Biochemist: The target is an Intrasporangiaceae polyketide cyclase/dehydrase/lipid transport protein: MVTEPPSADDTTVPLPDIASALNRLLTTVKWLDEDGVLRDLDNNVHLARAVSALRGPTPHVQIQRIRQGTQPDPRTSVLWAVIQVVNEHSPVEVTMDYFFVPATRARVQRELDLALERLTMQARGQRG

The starting binder is an antibody Fv, numbered sequentially along each chain: VH: EVTLKESGPALVKPTQTLTLTCTFSGFSSSTSPPSIGWIRQPPGKALEWLANILLNNKKYYNPSLKNRLTISKDTSKNQVVLTMTNMDPVDTATYYCARVKGTFLGVWGQGTMVTVSS VL: DIQMTQSPSSLSASVGDRVTITCLASEDISFHLAWYQQKPGKAPKLLIYAALLLQSGVPSRFSGSGSGTDYTLTISSLQPEDFATYYCQQKYDDTITFGGGTKVEIK

Here is the predicted structure of the unmutated complex.
């Protein structure tokens, strides 16, 4: 839910769409917990706690603002810490280039989407 | 790209303490290593897990060896350190560090051979 | 502590054969299983995670199956580069246990 207006007069290089990239990352990296339930990082309070352990106090509303697109230039240390937390579960190593390099994002996202599709089918098979 | 490299002595005498270092690269200038595990493999034998240290600094040890093992991070050097006390010839093995990813091990180091003999 | 019983300990097969390797856990590990390939003198390489999921860059002839306590690695058509030792590994609780390994030799 991004309502940020573009700068109509801006002739500089466009900022990357970090909010969209971050939301895709947090919802496509999943794993099965002890009960066979799919878990992800789509919980701002839990993510903020993990991020705070790496870089210092990071309130969950700071993550919320990045994800909503109301913080258009988030701190690199926050994005880096999120990447480290993601990489604890991700089948593909994600780097900061995921946010800033379109070819890298596309490649990594294809692999994450495929892994998620397979994992989702496994979880459904276990329940059914 | 994330890479791991083990370092430590090739030869250790019985009763001595082994200290191994896993150097982790592929990060920015941040000082916090990822979750790292240590695994060993005696020549011709199966893999044996030793210890994990997680991103949040939680530590887990193989129960049969936990009185001999200490794992820690040196965040200033992107390193994880394993110490193993009271070495014995049966501890002769290749020692690996590996990237812990939830329930599996991702990237592994190349391993370092440690021989324990008189 | 969860024990992993891997079988067979070794096998011989020809290029093109279908190969299956099994791991039996001492208790239900709910898909918390990985498979690794190790070639002589090299570190292990992840093939399969979460029991069923193929790691990026691993050929599609490798597949995992099973549930509960019983898990299987299958190589649908053995290739010369598949000559290696294979290990299963669990991490259902806070410990890691490996199977004893299966050495796959070419006839």
């Amino acid at each position: 839910m991004v309502t940020e207006p573009p700068s109509a007069d801006d002739t500089t290089v466009p900022l990357p769409d970090i909010a969209s990239a971050l939301n895709r990352l947090l919802t496509t990296v999943k794993w099965l917990d002890e009960d066979g339930v799919l878990r992800d990082l789509d919980n701002n309070v839990h993510l903020a706690r993990a991020v705070s352990a790496l870089r210092g106090p990071t309130p969950h509303v700071q993550i919320q603002r990045i994800r909503q697109g109301t913080q258009p230039d988030p701190r690199t240390s926050v994005l880096w810490a999120v990447i480290q937390v993601v990489n604890e579960h991700s089948p593909v190593e994600v780097t900061m280039d995921y946010f800033f390099v379109p070819a890298t994002r596309a490649r990594v996202q294809r692999e994450l989407d495929l892994a998620l599709e397979r994992l989702t089918m496994q979880a459904r098979g276990q329940r059914g | 790209e994330v890479t791991l490299k083990e370092s430590g002595p090739a030869l250790v005498k019985p009763t001595q303490t082994l200290t191994l270092t896993c150097t982790f690269s592929g990060f920015s200038s941040s000082t916090s290593p990822p979750s790292i595990g240590w695994i060993r493999q005696p020549p011709g034998k199966a893999l044996e897990w030793l210890a994990n240290i997680l991103l949040n600094n939680k530590k887990y040890y193989n129960p049969s060896l936990k009185n001999r093992l200490t794992i820690s991070k040196d965040t200033s050097k992107n390193q994880v350190v394993l110490t193993m006390t009271n070495m014995d010839p049966v501890d002769t093995a290749t020692y690996y560090c590996a990237r812990v990813k939830g329930t599996f091990l991702g990237v592994w180091g190349q391993g370092t051979m440690v021989t324990v003999s008189s | 502590d969860i024990q992993m019983t891997q079988s067979p300990s070794s096998l011989s097969a020809s290029v093109g054969d279908r190969v299956t390797i099994t791991c039996l856990a001492s208790e239900d590990i709910s898909f918390h299983l990985a498979w690794y390939q190790q070639k002589p003198g090299k570190a292990p390489k992840l093939l399969i995670y979460a029991a069923l999921l193929l790691q990026s860059g691993v050929p599609s002839r490798f597949s995992g199956s099973g549930s509960g306590t019983d898990y299987t690695l299958t190589i649908s058509s053995l290739q010369p580069e598949d000559f290696a030792t294979y290990y299963c590994q669990q991490k259902y609780d806070d410990t890691i246990t490996f199977g004893g390994g299966t050495k796959v030799e070419i006839k």

Where do they meet?

Structural biologist: VH faces the target helix bearing Asn87, Glu88 and His89, and the following loop through Glu93. VL lies against target Pro91, the helix bearing Arg118 and Leu119, and the largely acidic stretch from Leu32 to Asp35. All structures and binding changes here are computed, with none measured experimentally.

Biochemist: What does VH p.Leu55Thr do?

Structural biologist: This CDR-H2 leucine rests against target Leu54, Val85 and Glu88. Predicted affinity falls sharply. The mutant has no reliable pose, but threonine may be too short and polar for that partly hydrophobic patch.

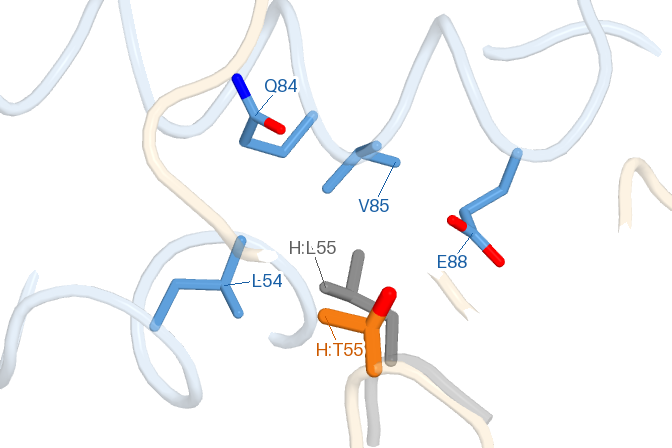
VH p.Leu55Thr, with the old side chain gray, the new one orange, and target Leu54, Val85 and Glu88 blue. Only one of the repeated predictions is pictured each time, with dashes for its possible hydrogen bonds; the text follows the consensus of the predictions, so the two can differ.

Biochemist: And VL p.Leu53Lys?

Structural biologist: This CDR-L2 leucine contacts target Arg118 and Leu119. The mutant ranks far worse and cannot be placed confidently. Lysine plausibly sacrifices hydrophobic contact while bringing positive charge near the arginine.

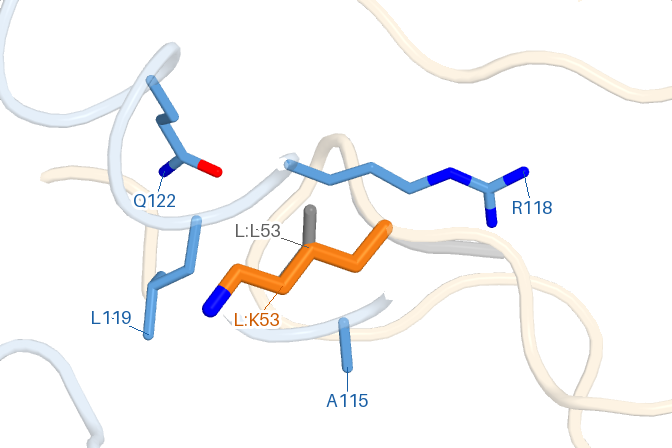
VL p.Leu53Lys beside target Arg118 and Leu119.

Biochemist: What about VH p.Gly102Thr?

Structural biologist: This CDR-H3 glycine forms a backbone-to-backbone hydrogen bond with target Glu88. Predicted affinity rises, making this the working design. Threonine keeps that bond, adds hydrogen bonds to the target's Glu88 backbone and His89, and leans on that histidine. Its hydroxyl probably helps secure the helix end.

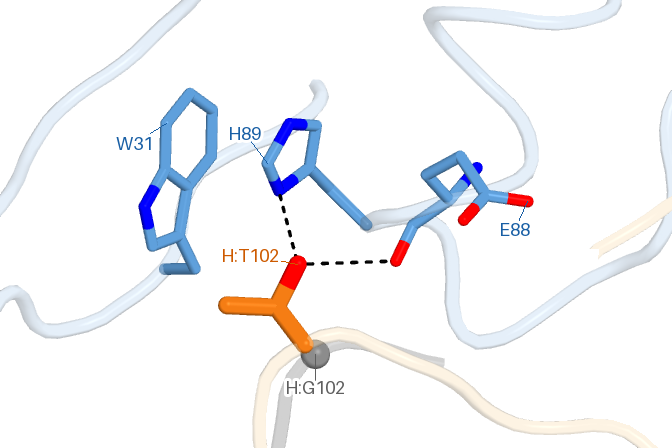
VH p.Gly102Thr beside target Glu88 and His89.

Biochemist: How does VH p.Ser32Asn/p.Ser35Arg/p.Leu55Ser fare?

Structural biologist: In CDR-H1, VH Ser32 grazes target Leu54 and Trp80, and VH Ser35 hydrogen-bonds to target Glu88. VH Leu55 contacts target Leu54, Gln84 and Glu88. The combination is predicted to diminish binding greatly, leaving no dependable pose. Losing the leucine may hurt again, but the effects cannot be separated.

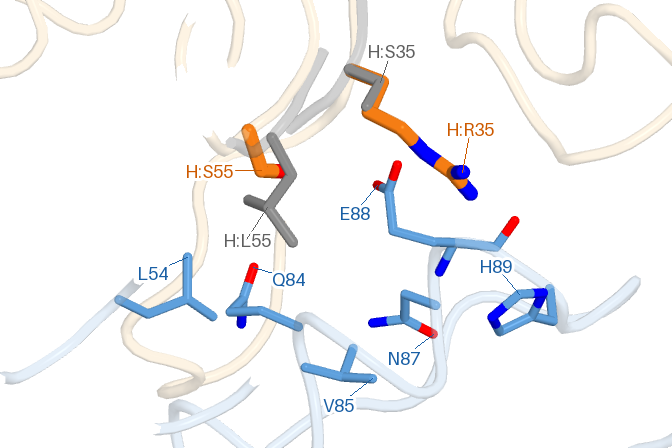
VH p.Ser35Arg/p.Leu55Ser near target Leu54, Gln84 and Glu88.

Biochemist: And VL p.Leu54Tyr?

Structural biologist: This CDR-L2 leucine only brushes target Arg118. Predicted affinity is essentially unchanged, so leucine stays. Tyrosine lies more fully against the arginine, without evident benefit.

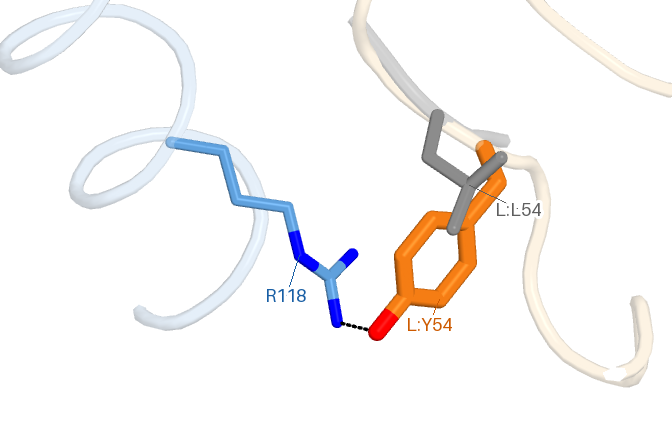
VL p.Leu54Tyr beside target Arg118.

Biochemist: What happens with VH p.Thr102Ser?

Structural biologist: Threonine hydrogen-bonds to target Glu88 and His89 and presses against the latter. Serine ranks better and enters the working design. It retains the hydrogen bonds without that packing, suggesting the hydroxyl matters more than the methyl. Other contacts rearrange and may contribute, with VH Thr103 reaching target Leu32.

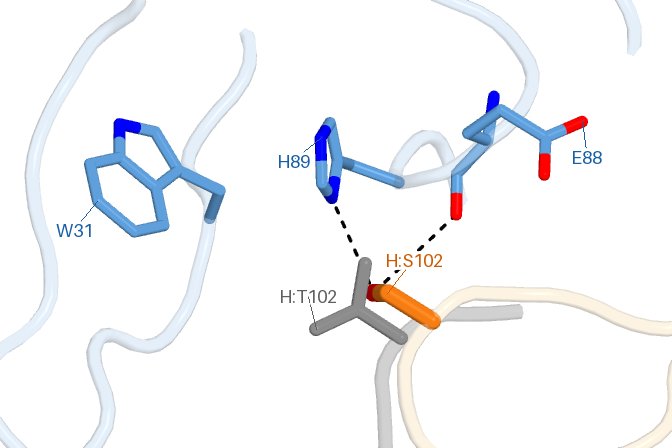
VH p.Thr102Ser beside target Glu88 and His89.

Biochemist: What about VH p.Lys101Tyr with VL p.Phe31Met/p.Tyr92Asn?

Structural biologist: VH Lys101 forms a salt bridge with target Glu93 and hydrogen-bonds to the backbone of target Asn87 and Ser90. VL Phe31, in CDR-L1, contacts target Leu32 and Gly36, while VL Tyr92, in CDR-L3, hydrogen-bonds to the backbone of target Glu34. Predicted affinity falls steeply, and no trustworthy pose emerges. Removing the salt bridge is one possible cause among several.

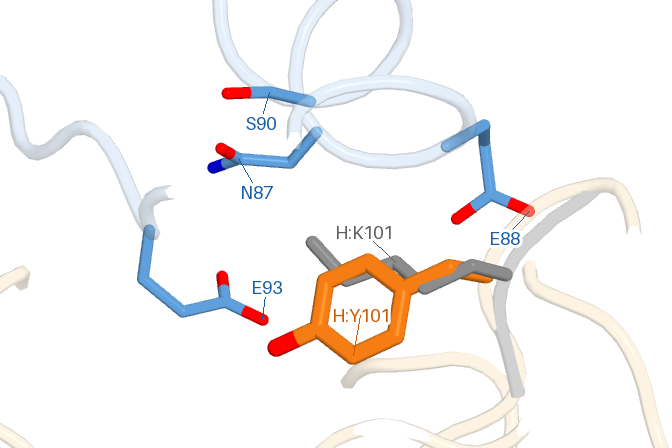
VH p.Lys101Tyr near target Asn87, Ser90 and Glu93.

Biochemist: And VH p.Ser102Thr with VL p.Phe31Lys/p.Leu54Tyr?

Structural biologist: The serine hydrogen-bonds to target Glu88 and His89, and the phenylalanine touches target Leu32 and Gly36. The leucine now contacts target Arg118, hydrogen-bonding through its own backbone. This mutant is predicted to boost binding, and all three substitutions carry forward.

Threonine adds packing against target Glu88 and His89, tyrosine hydrogen-bonds to target Arg118, and lysine merely skims target Leu32 and Gly36. VH Phe104 also reaches target His89, and the VL Phe62 backbone bonds to target Arg118. Lysine may complement the nearby acidic stretch, but no single substitution can take the credit.

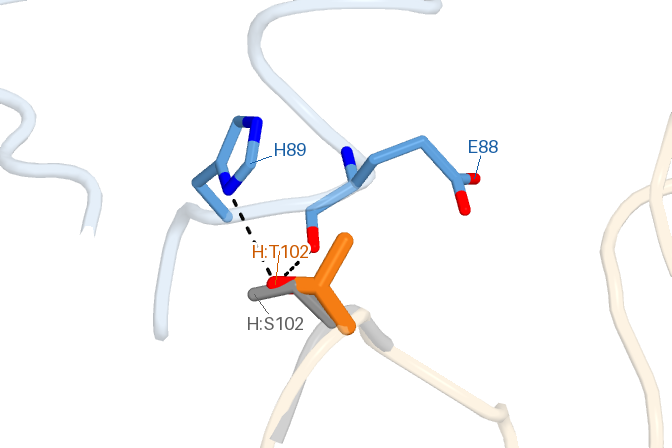
VH p.Ser102Thr beside target Glu88 and His89.

Biochemist: What does VL p.His32Arg do?

Structural biologist: This CDR-L1 histidine sits against target Leu32 and Glu34. The ranking holds about level, so histidine remains. Arginine hydrogen-bonds to the backbone of target Leu32 and Asp33, but VH Arg99 loses its bond to target Asn87, so gains and losses may cancel.

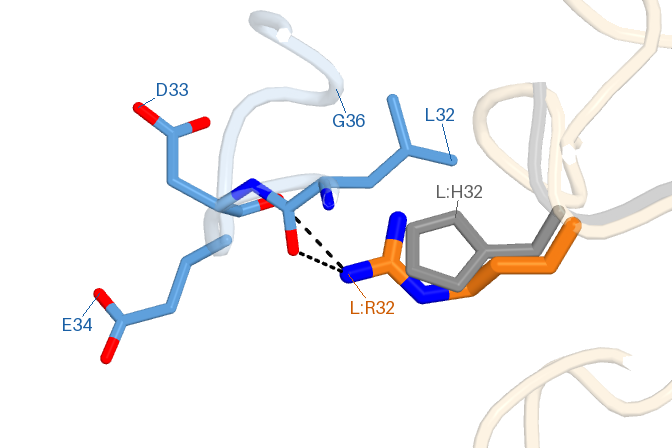
VL p.His32Arg near target Leu32, Asp33 and Glu34.

Biochemist: And VL p.Lys31Met?

Structural biologist: The lysine makes only glancing contact with target Leu32 and Gly36. Predicted affinity falls a long way. Methionine still grazes target Leu32, so local contacts explain little, although CDR-H3 loses some packing. I infer that lysine's charge attracts target Asp33, Glu34 and Asp35 from a distance.

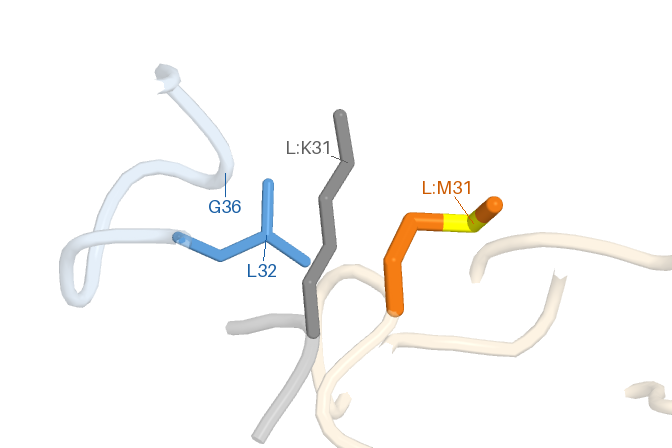
VL p.Lys31Met near target Leu32 and Gly36.

Biochemist: How about VH p.Ser28Lys with VL p.Ser30Ile/p.Lys31Asp?

Structural biologist: VH Ser28, in CDR-H1, lightly touches target Trp80, Gln84 and Met96. VL Ser30 contacts target Asp35, and VL Lys31 skims target Leu32 and Gly36. This mutant ranks much worse, with its placement uncertain. Aspartate could repel the acidic stretch, though the other substitutions may contribute.

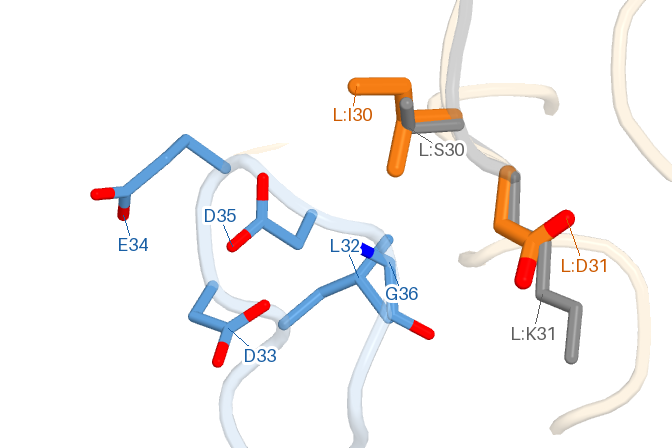
VL p.Ser30Ile/p.Lys31Asp beside target Leu32 through Gly36.

Biochemist: And VH p.Arg99Leu/p.Phe104Ile with VL p.Tyr49Asp?

Structural biologist: In CDR-H3, VH Arg99 forms salt bridges with target Glu88 and Glu93, and VH Phe104 lies against target His89 and Pro91. VL Tyr49, in the framework, meets that proline too. The set is predicted to diminish binding severely and yields no convincing pose. Lost charge pairing, lost aromatic packing or the added negative charge could be responsible.

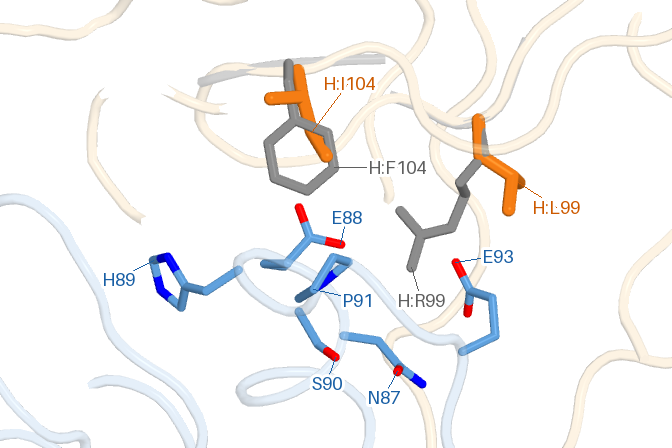
VH p.Arg99Leu/p.Phe104Ile near target Glu88, His89, Pro91 and Glu93.

Biochemist: What happens with VL p.Leu53Phe?

Structural biologist: In the working design, this leucine nestles against target Leu38 and Leu119. Predicted affinity falls. Phenylalanine keeps both contacts and reaches target Lys30, but hydrogen bonds disappear between VL Tyr54 and target Arg118, and between VL Gln55 and target Pro91. The bulkier ring probably displaces its neighbors.

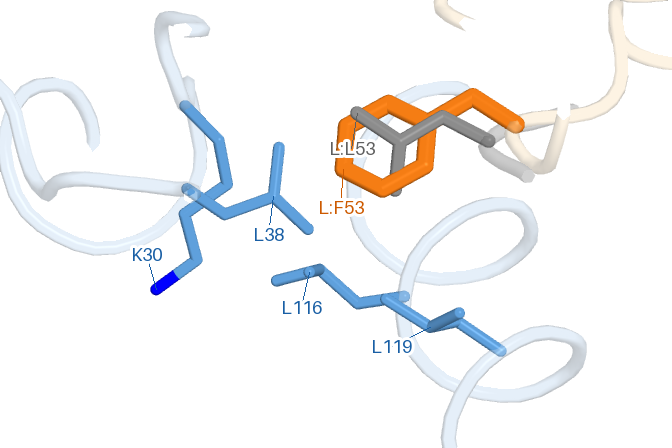
VL p.Leu53Phe among target Lys30, Leu38 and Leu119.

Biochemist: And VL p.His32Ile?

Structural biologist: The histidine contacts target Leu32 and Glu34. Isoleucine ranks far worse. It keeps only the glutamate contact, the pose shifts, and CDR-H3 loses some packing. Since arginine is tolerated, this site seems to prefer a polar side chain to a branched hydrophobic one.

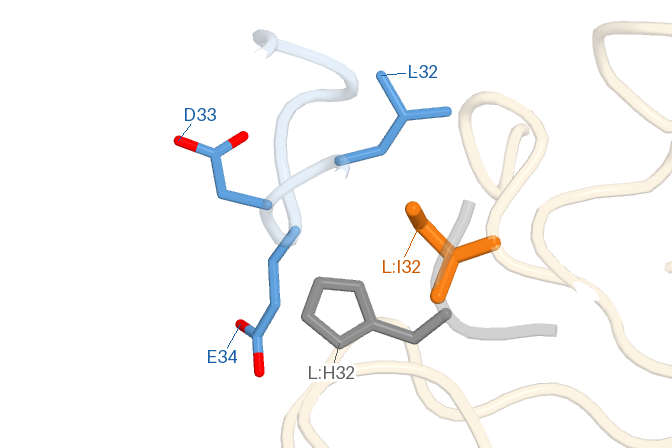
VL p.His32Ile near target Leu32, Asp33 and Glu34.

Biochemist: Which design ranks best overall?

Structural biologist: The one carrying VH p.Gly102Thr and VL p.Phe31Lys/p.Leu54Tyr, whose predicted affinity is far above the starting binder's: VH: EVTLKESGPALVKPTQTLTLTCTFSGFSSSTSPPSIGWIRQPPGKALEWLANILLNNKKYYNPSLKNRLTISKDTSKNQVVLTMTNMDPVDTATYYCARVKTTFLGVWGQGTMVTVSS VL: DIQMTQSPSSLSASVGDRVTITCLASEDISKHLAWYQQKPGKAPKLLIYAALLYQSGVPSRFSGSGSGTDYTLTISSLQPEDFATYYCQQKYDDTITFGGGTKVEIK

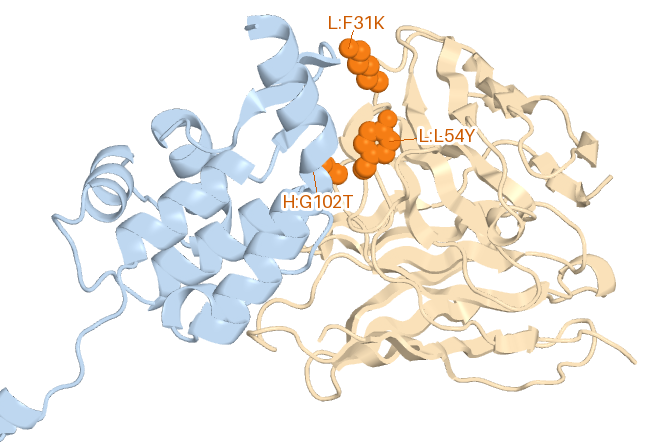
The final complex, with the target pale blue, the binder pale orange, and side chains differing from the start as orange spheres.

Biochemist: So what does this target want from a binder?

Structural biologist: Around target Asn87 to Glu93, the predictions favor a small hydroxyl-bearing residue, serine or threonine, at VH 102. Positive VH Arg99 and Lys101 pair with the glutamates there, while aromatic VH Phe104 and VL Tyr49 cover target Pro91, although those four change only in combinations.

On either side, leucine is favored at VH 55 and VL 53, against the target's own leucines. Near the acidic stretch, the preference is for lysine at VL 31 and histidine or arginine at VL 32. VL Tyr54 fits against target Arg118 but shows no advantage alone.

The predictions argue against a short polar residue at VH 55, lysine or a bulky ring at VL 53, removing the positive charge at VL 31, and a branched hydrophobic residue at VL 32.